Side-chain replacements in a minibinder for a Tsi6 domain-containing protein

The target is a Tsi6 domain-containing protein from Bacteroidota.

Target sequence: MYTDLEDNLTKKYYHEIVGKALLQAKEEYERSPDTPMNISFYNQLLDIKKTVIDHNEVYTKDEAYKKYPMAVMITRNFVAEEANIDYANMLKDIVWGISLYPTMIEE

Starting binder sequence: MSEVKRRLLALVAKAIEENGGGYEALFLYIAEAHQRHIALKRELRENRGSLSPAQIEALEEAIDEAWEETAVGFEVQQRLTAADQ

Co-folded model of the target and the binder:
């Protein structure tokens, strides 16, 4: 059961959902490594972890959505299974949270 | 440069011109190309035993085209992001 980021707007929780999304994106990439969207989503999540979390780079909302298209793209991929719905919501929250990350409390 | 890439660049330029921002149109195009790629791969996989060699070749060509549209779309997105930095 997924808890929306806006209901737990902390750096600790942001790190948790990025980590969970990375695990699923890595599995999907390894299952089909020649699919361009799998490559792109995995690389986008790796880049978010590196730049936003590890290096504290600051992005405006517009910069984040332009650089990380997965949030827009996943809104066109409705899925019936709850686990895939949770993954899609997680990806949307990760990008939405980028511009807010510097102001999030730790826990 | 492939014809797919030229068409994609023209699409982005038109979307930027008409809407003041081509990024959403580009992202939706990529998402639609990806769905076509996956659907065509599934069609070939599920029907291969009942298809003629010519039908298989046509599907393989359509799969390659959808793949290229997706891949080139992401390449264009990365170029546009770099140019705006």
């Amino acid at each position: 059961m997924y808890t929306d980021l806006e209901d737990n707007l902390t750096k600790k929780y942001y790190h948790e959902i990025v980590g969970k999304a990375l695990l699923q994106a890595k599995e999907e990439y390894e299952r089909s490594p020649d699919t361009p969207m799998n490559i792109s989503f995995y690389n986008q999540l790796l880049d978010i972890k590196k730049t936003v979390i590890d290096h504290n780079e600051v992005y405006t909302k517009d910069e984040a959505y332009k650089k990380y298209p997965m949030a827009v793209m996943i809104t066109r991929n409705f899925v019936a299974e709850e686990a895939n719905i949770d993954y899609a919501n997680m990806l949307k929250d990760i990008v939405w949270g980028i511009s807010l990350y510097p102001t999030m409390i730790e826990e | 440069m492939s014809e797919v890439k030229r068409r994609l660049l023209a699409l982005v330029a038109k979307a930027i011109e008409e809407n003041g921002g081509g990024y959403e149109a580009l992202f939706l195009y990529i998402a639609e190309a990806h769905q076509r790629h996956i659907a065509l791969k599934r069609e070939l996989r599920e029907n291969r035993g009942s298809l003629s060699p010519a039908q298989i070749e046509a599907l393989e060509e359509a799969i390659d085209e959808a793949w290229e549209e997706t891949a080139v779309g992401f390449e264009v997105q990365q170029r546009l992001t770099a140019a705006d930095q």

All structures and outcomes here are computed rather than measured, so read every effect on binding as a prediction.

Q: Binder His34, in helix 2, rests against target Met37. Does predicted binding go up, go down or stay flat with His34Tyr?

A: Down, by a lot. The mutant has no reliable bound arrangement, so its contacts cannot explain the loss. Tyrosine may fit poorly where histidine's compact, polar ring sits.

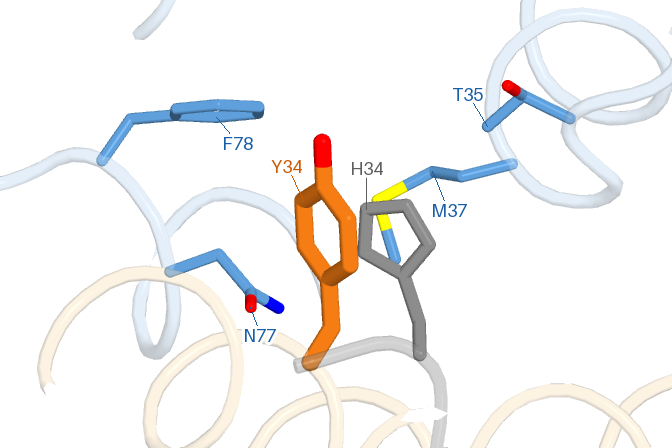
His34Tyr, with the old side chain gray, the new one orange, and target residues including Met37 and Asn77 blue. In every panel, a dashed line is a polar contact in that particular model; only those that persist from model to model count as bonds in the text.

Q: Binder Thr81, in helix 3, touches target Lys67. Is the Thr81Val mutant a poorer binder than the running best?

A: No, it is predicted to bind better and becomes the running best. Val81 touches target Lys66 and Lys67, and binder Gln77 gains a hydrogen bond to the latter's backbone. A methyl in place of a hydroxyl probably suits the lysines' hydrocarbon stems.

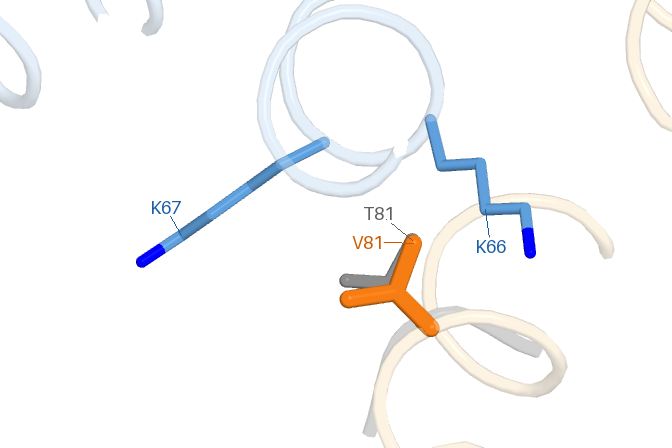
Thr81Val beside target Lys66 and Lys67.

Q: Binder Ala31, in helix 2, just grazes target Met37, Met73 and Asn77. What happens to binding with Ala31Gln?

A: Predicted binding deteriorates sharply, and no convincing complex emerges. The likely reason is that alanine occupies a space too tight for glutamine.

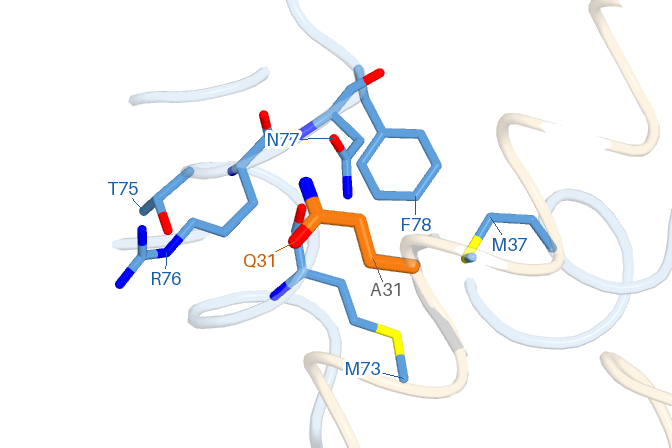
Ala31Gln overlaid on the earlier design's pose, near target Met37, Met73 and Asn77.

Q: Binder Glu24, in helix 2, makes only faint contact with target Val72. Up, down or flat: how does Glu24Trp affect binding?

A: Far down in the prediction, with no dependable placement on the target. Tryptophan may be too bulky, and it also removes a negative charge near target Arg76.

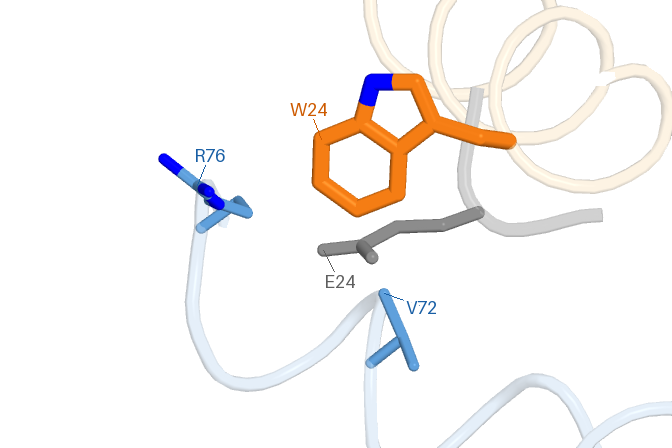
Glu24Trp overlaid on the earlier design's pose, near target Val72 and Arg76.

Q: Binder His37, in helix 2, brushes target Pro36. Does the His37Trp mutant bind less well than the running best?

A: Yes, it is predicted to be a poorer binder. Trp37 reaches target Thr35, but binder Phe27 loses target Met73, binder Gln35 stops packing against target Asn77, and binder Asp84 loses its salt bridge to target Lys66. Accommodating the large ring may shift the rest of the interface.

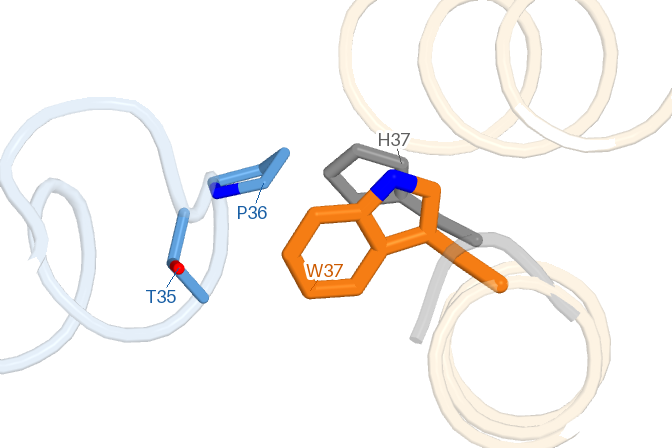
His37Trp beside target Thr35 and Pro36.

Q: Binder Gln77, in helix 3, touches target Pro69 and hydrogen-bonds to the target backbone at Lys66 and Lys67. What happens when the binder carries Gln77Asp?

A: Modelled binding deteriorates greatly, leaving the bound position uncertain. Aspartate is shorter and lacks glutamine's hydrogen-bond donor, so it probably cannot keep those backbone links.

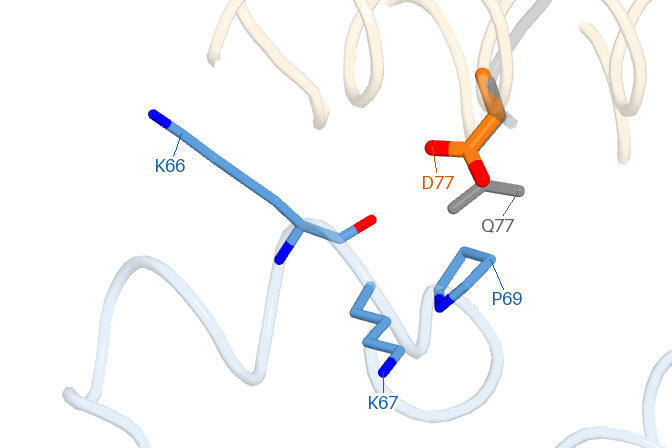
Gln77Asp overlaid on the earlier design's pose, near target Lys66, Lys67 and Pro69.

Q: Binder Leu28, in helix 2, lies against target Val72 and Arg76. Is binding up, down or flat with Leu28Asp?

A: Up, as computed, and the replacement is kept. Asp28 forms a salt bridge with target Arg76. This charge pair apparently outweighs the loss of leucine's packing, of binder Phe74's contact with target Met73, and of binder Asp84's bridge to target Lys66.

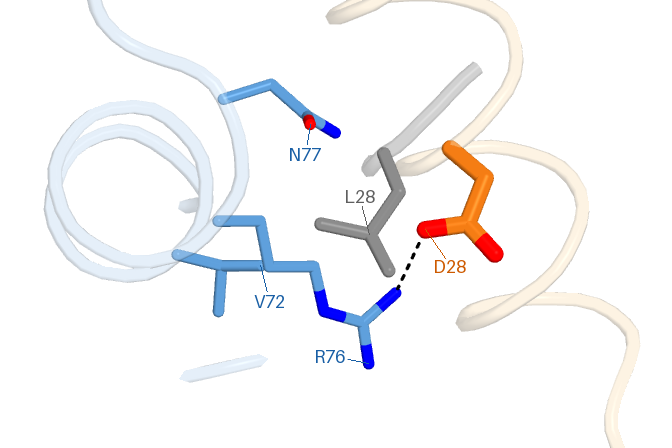
Leu28Asp beside target Val72, Arg76 and Asn77.

Q: Binder Ile38, in helix 2, skims target Thr35. Binder Trp67, in helix 3, touches target Pro36 and hydrogen-bonds to the backbone of target Asp34. Do Ile38Met and Trp67Arg together make a poorer binder?

A: No, predicted binding is better, and both carry forward. Met38 settles against target Thr35, while Arg67 touches target Asp34 and Pro36 without the hydrogen bond. Methionine's flexibility or arginine's charge near an aspartate could help, but their contributions cannot be separated.

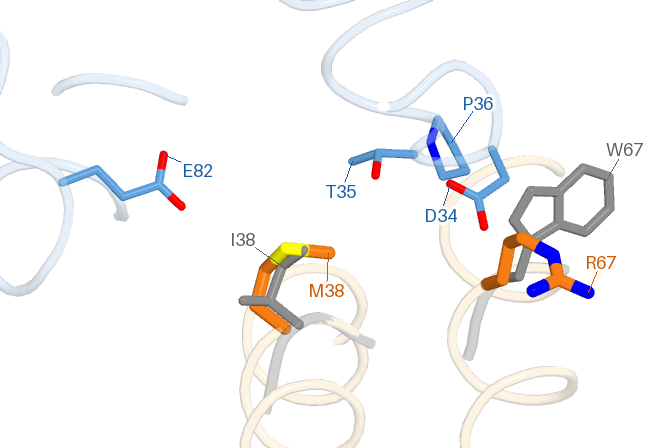
Ile38Met and Trp67Arg near target Asp34, Thr35 and Pro36.

Q: In helix 2, binder Asp28 pairs with target Arg76, and binder Ile30 rests on target Met73. What happens to binding with Asp28Leu plus Ile30Trp?

A: It is expected to deteriorate severely, and no trustworthy complex is found. Leucine gives up the salt bridge, but earlier designs dock with Leu28, so crowding by Trp30 may add to the damage.

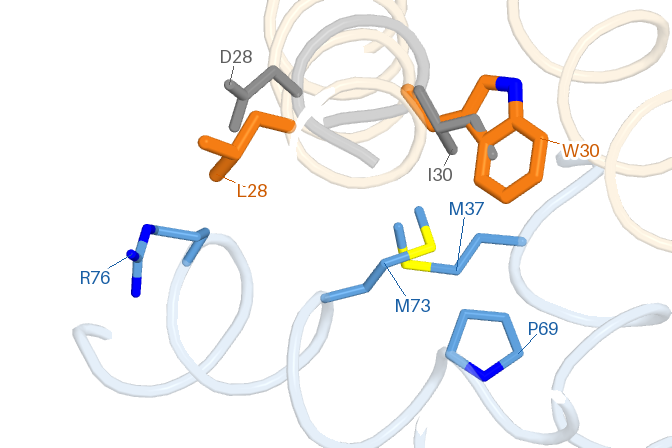
Asp28Leu and Ile30Trp with target Met37, Pro69, Met73 and Arg76.

Q: Binder Ala31 now touches target Arg76, and binder Arg67 meets target Asp34 and Pro36. Up, down or flat: what do Ala31Glu and Arg67Trp do together?

A: Predicted binding goes steeply down. Yet Glu31 makes a salt bridge to target Arg76 and touches target Asn77, Trp67 regains its hydrogen bond to the target backbone, and binder Phe74 recovers target Met73. These contacts do not explain the drop, which may reflect the cost of burying glutamate, the loss of arginine, or both.

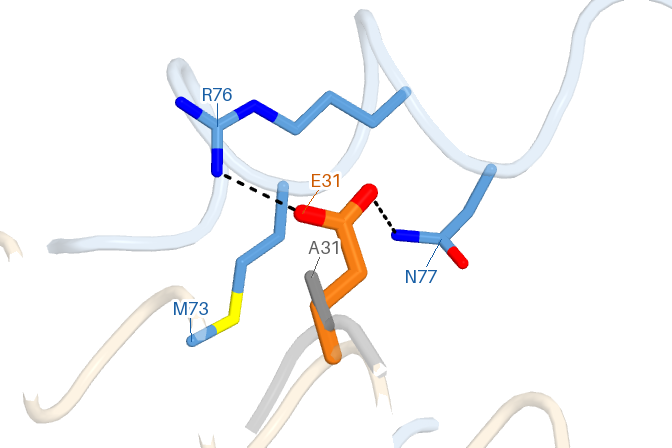
Ala31Glu beside target Met73, Arg76 and Asn77.

Q: Binder Phe27, in helix 2, covers target Pro69, Val72 and Met73, while binder Met38 touches target Thr35. Is a mutant with Phe27Met and Met38Tyr poorer than the running best?

A: Yes, its computed binding is weaker. Met27 keeps those partners and adds target Arg76, but Tyr38 makes no lasting contact. New hydrogen bonds join binder Tyr23 to the target Tyr65 backbone, and binder Lys41 to target Ser32 and Thr35. Losing the ring at 27, the packing at 38, or both seems to cost more than these bonds supply.

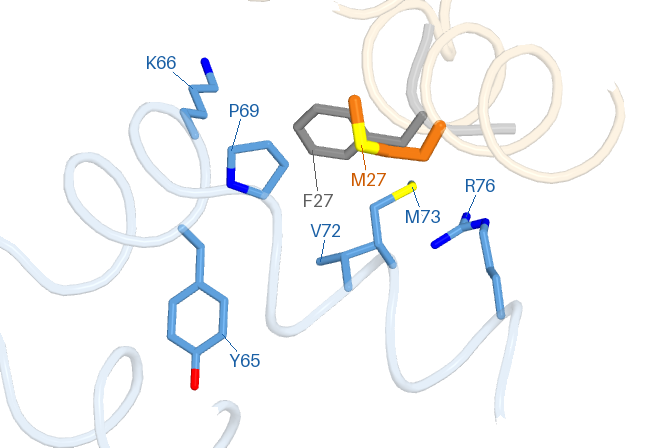
Phe27Met near target Pro69, Val72, Met73 and Arg76.

Q: Binder Gly21 sits in a loop with no consistent target contact. What happens to binding with Gly21Asp?

A: Predicted binding improves, making this mutant the running best. Asp21 forms a salt bridge with target Lys66, probably adding an attraction where glycine has no side chain to offer.

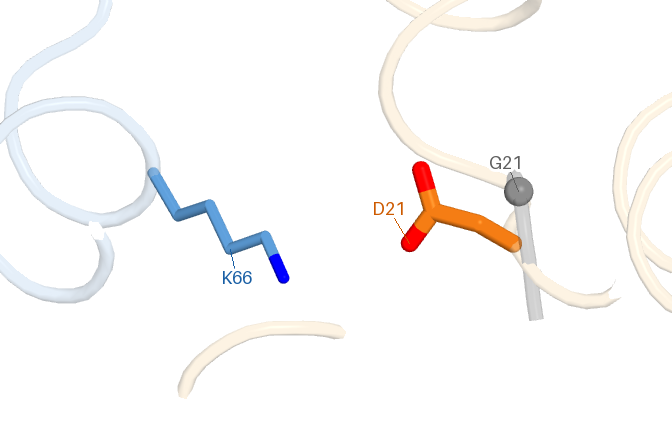
Gly21Asp beside target Lys66.

Q: Binder Ala71, in helix 3, touches target Pro36. Does Ala71Arg send binding up or down, or leave it flat?

A: About flat in the prediction, so alanine stays. Arg71 still meets target Pro36, which binder Phe74 now touches too. The long side chain seems to have room but finds no charged partner.

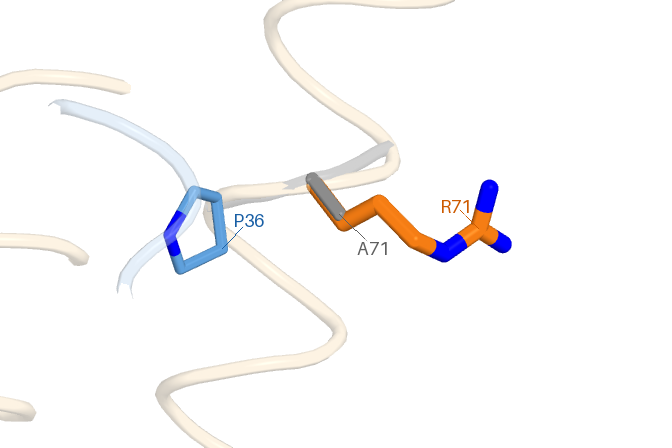
Ala71Arg beside target Pro36.

Q: Binder Phe27 spans target Pro69, Val72 and Met73. Is Phe27Ala a poorer binder than the running best?

A: Yes, it is modelled as poorer. Ala27 keeps target Val72 and Met73 but loses Pro69. Binder Phe74 gains target Pro36, while binder Asp21 and Gln77 lose their respective links to target Lys66 and the Lys67 backbone. The ring may both fill space and position these polar contacts.

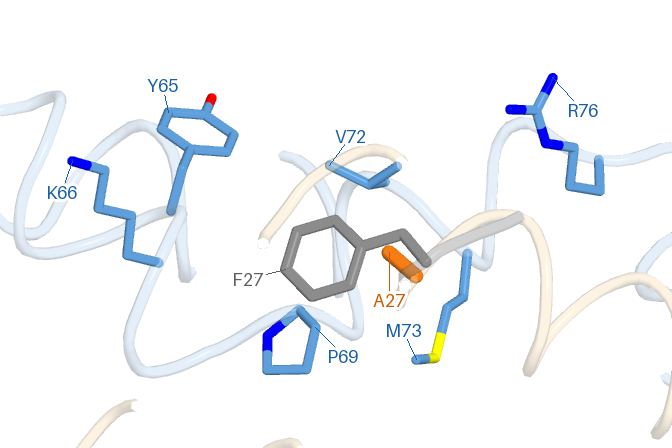
Phe27Ala near target Pro69, Val72 and Met73.

Q: With binder Ala71 resting on target Pro36, what happens to binding after Ala71Val?

A: It is predicted to stay roughly level, and the running best is unchanged. Val71 touches the same proline, so its extra carbons apparently add little.

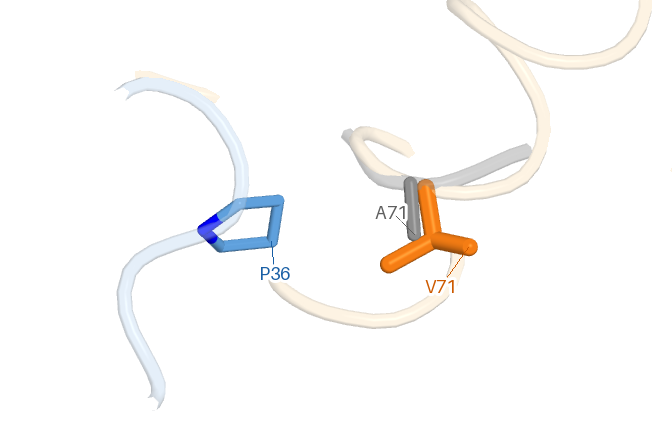
Ala71Val beside target Pro36.

Q: Binder His34 still lies against target Met37. Up, down or flat: how does His34Gln affect binding?

A: Down, in the prediction. Gln34 keeps target Met37 and adds Asn77, and binder Phe74 gains target Pro36, so the contacts leave the decline unexplained. Since tyrosine also fares badly, histidine's particular shape and polarity may matter.

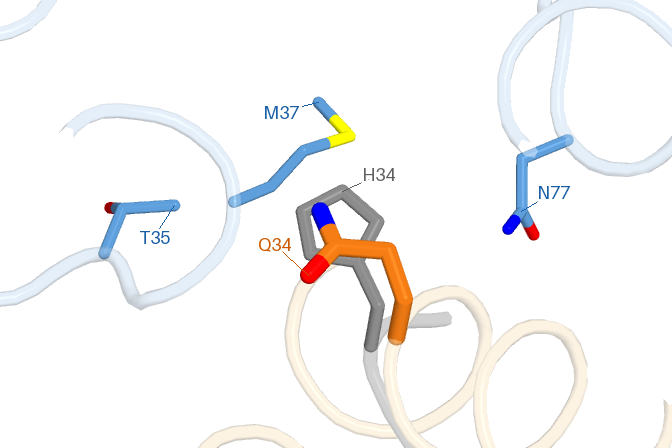
His34Gln near target Thr35, Met37 and Asn77.

Q: Binder Ala71 offers target Pro36 only a methyl group. Does Ala71Ile make a poorer binder?

A: No, predicted binding is about equivalent, and alanine is retained. Ile71 meets the same proline, as arginine and valine do, suggesting that size matters little here.

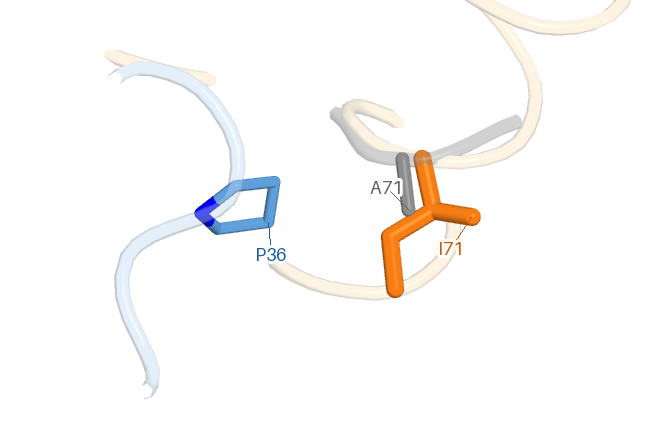
Ala71Ile beside target Pro36.

Q: Binder Ala31 lightly brushes target Met73, Arg76 and Asn77, and binder His34 touches target Met37. What happens with Ala31Asn plus His34Trp?

A: Computed binding deteriorates. Asn31 rests on target Arg76 and Trp34 on target Met37, but binder Met38 loses target Thr35. The larger side chains may nudge helix 2 out of place, though neither can be blamed alone.

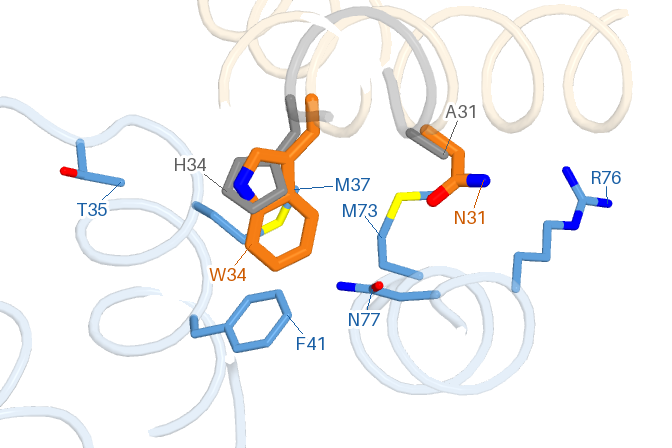
Ala31Asn and His34Trp near target Thr35, Met37, Met73 and Arg76.

The overall best design carries Gly21Asp, Leu28Asp, Ile38Met, Trp67Arg and Thr81Val. It is predicted to bind far better than the start, with a confidently modelled interface.

Final binder sequence: MSEVKRRLLALVAKAIEENGDGYEALFDYIAEAHQRHMALKRELRENRGSLSPAQIEALEEAIDEAREETAVGFEVQQRLVAADQ

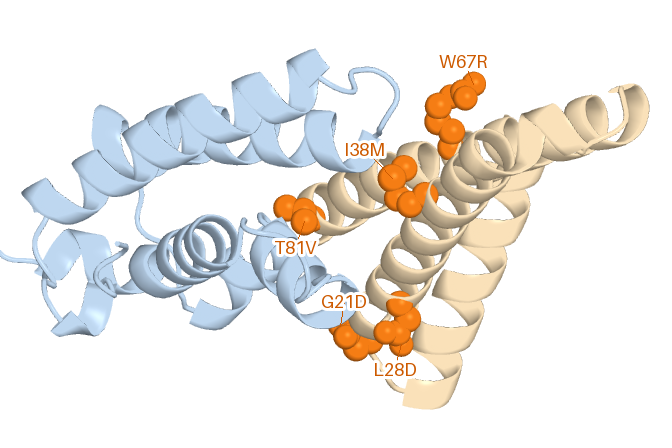
The final complex, with the target pale blue, the binder pale orange, and side chains that differ from the start as orange spheres.

The predictions favor a nonpolar core flanked by matched charges. Binder Phe27 and Ile30 cover the target's Pro69, Val72 and Met73 patch, while binder His34 and Phe74 meet target Met37. Aspartates at binder positions 21 and 28 pair with target Lys66 and Arg76. The binder also does best with glutamine at 77 to hydrogen-bond to the target backbone, valine at 81 against target Lys67, and Met38 together with Arg67 along the target's Asp34 to Pro36 stretch.

Binder position 71 accepts larger side chains without predicted gain. The predictions argue against enlarging binder Ala31, replacing His34, trimming Phe27 to alanine, swapping Gln77 for aspartate, or placing tryptophan at 24, 37 and possibly 30. At positions 31 and 34, they favor alanine and histidine even over replacements that touch more of the target.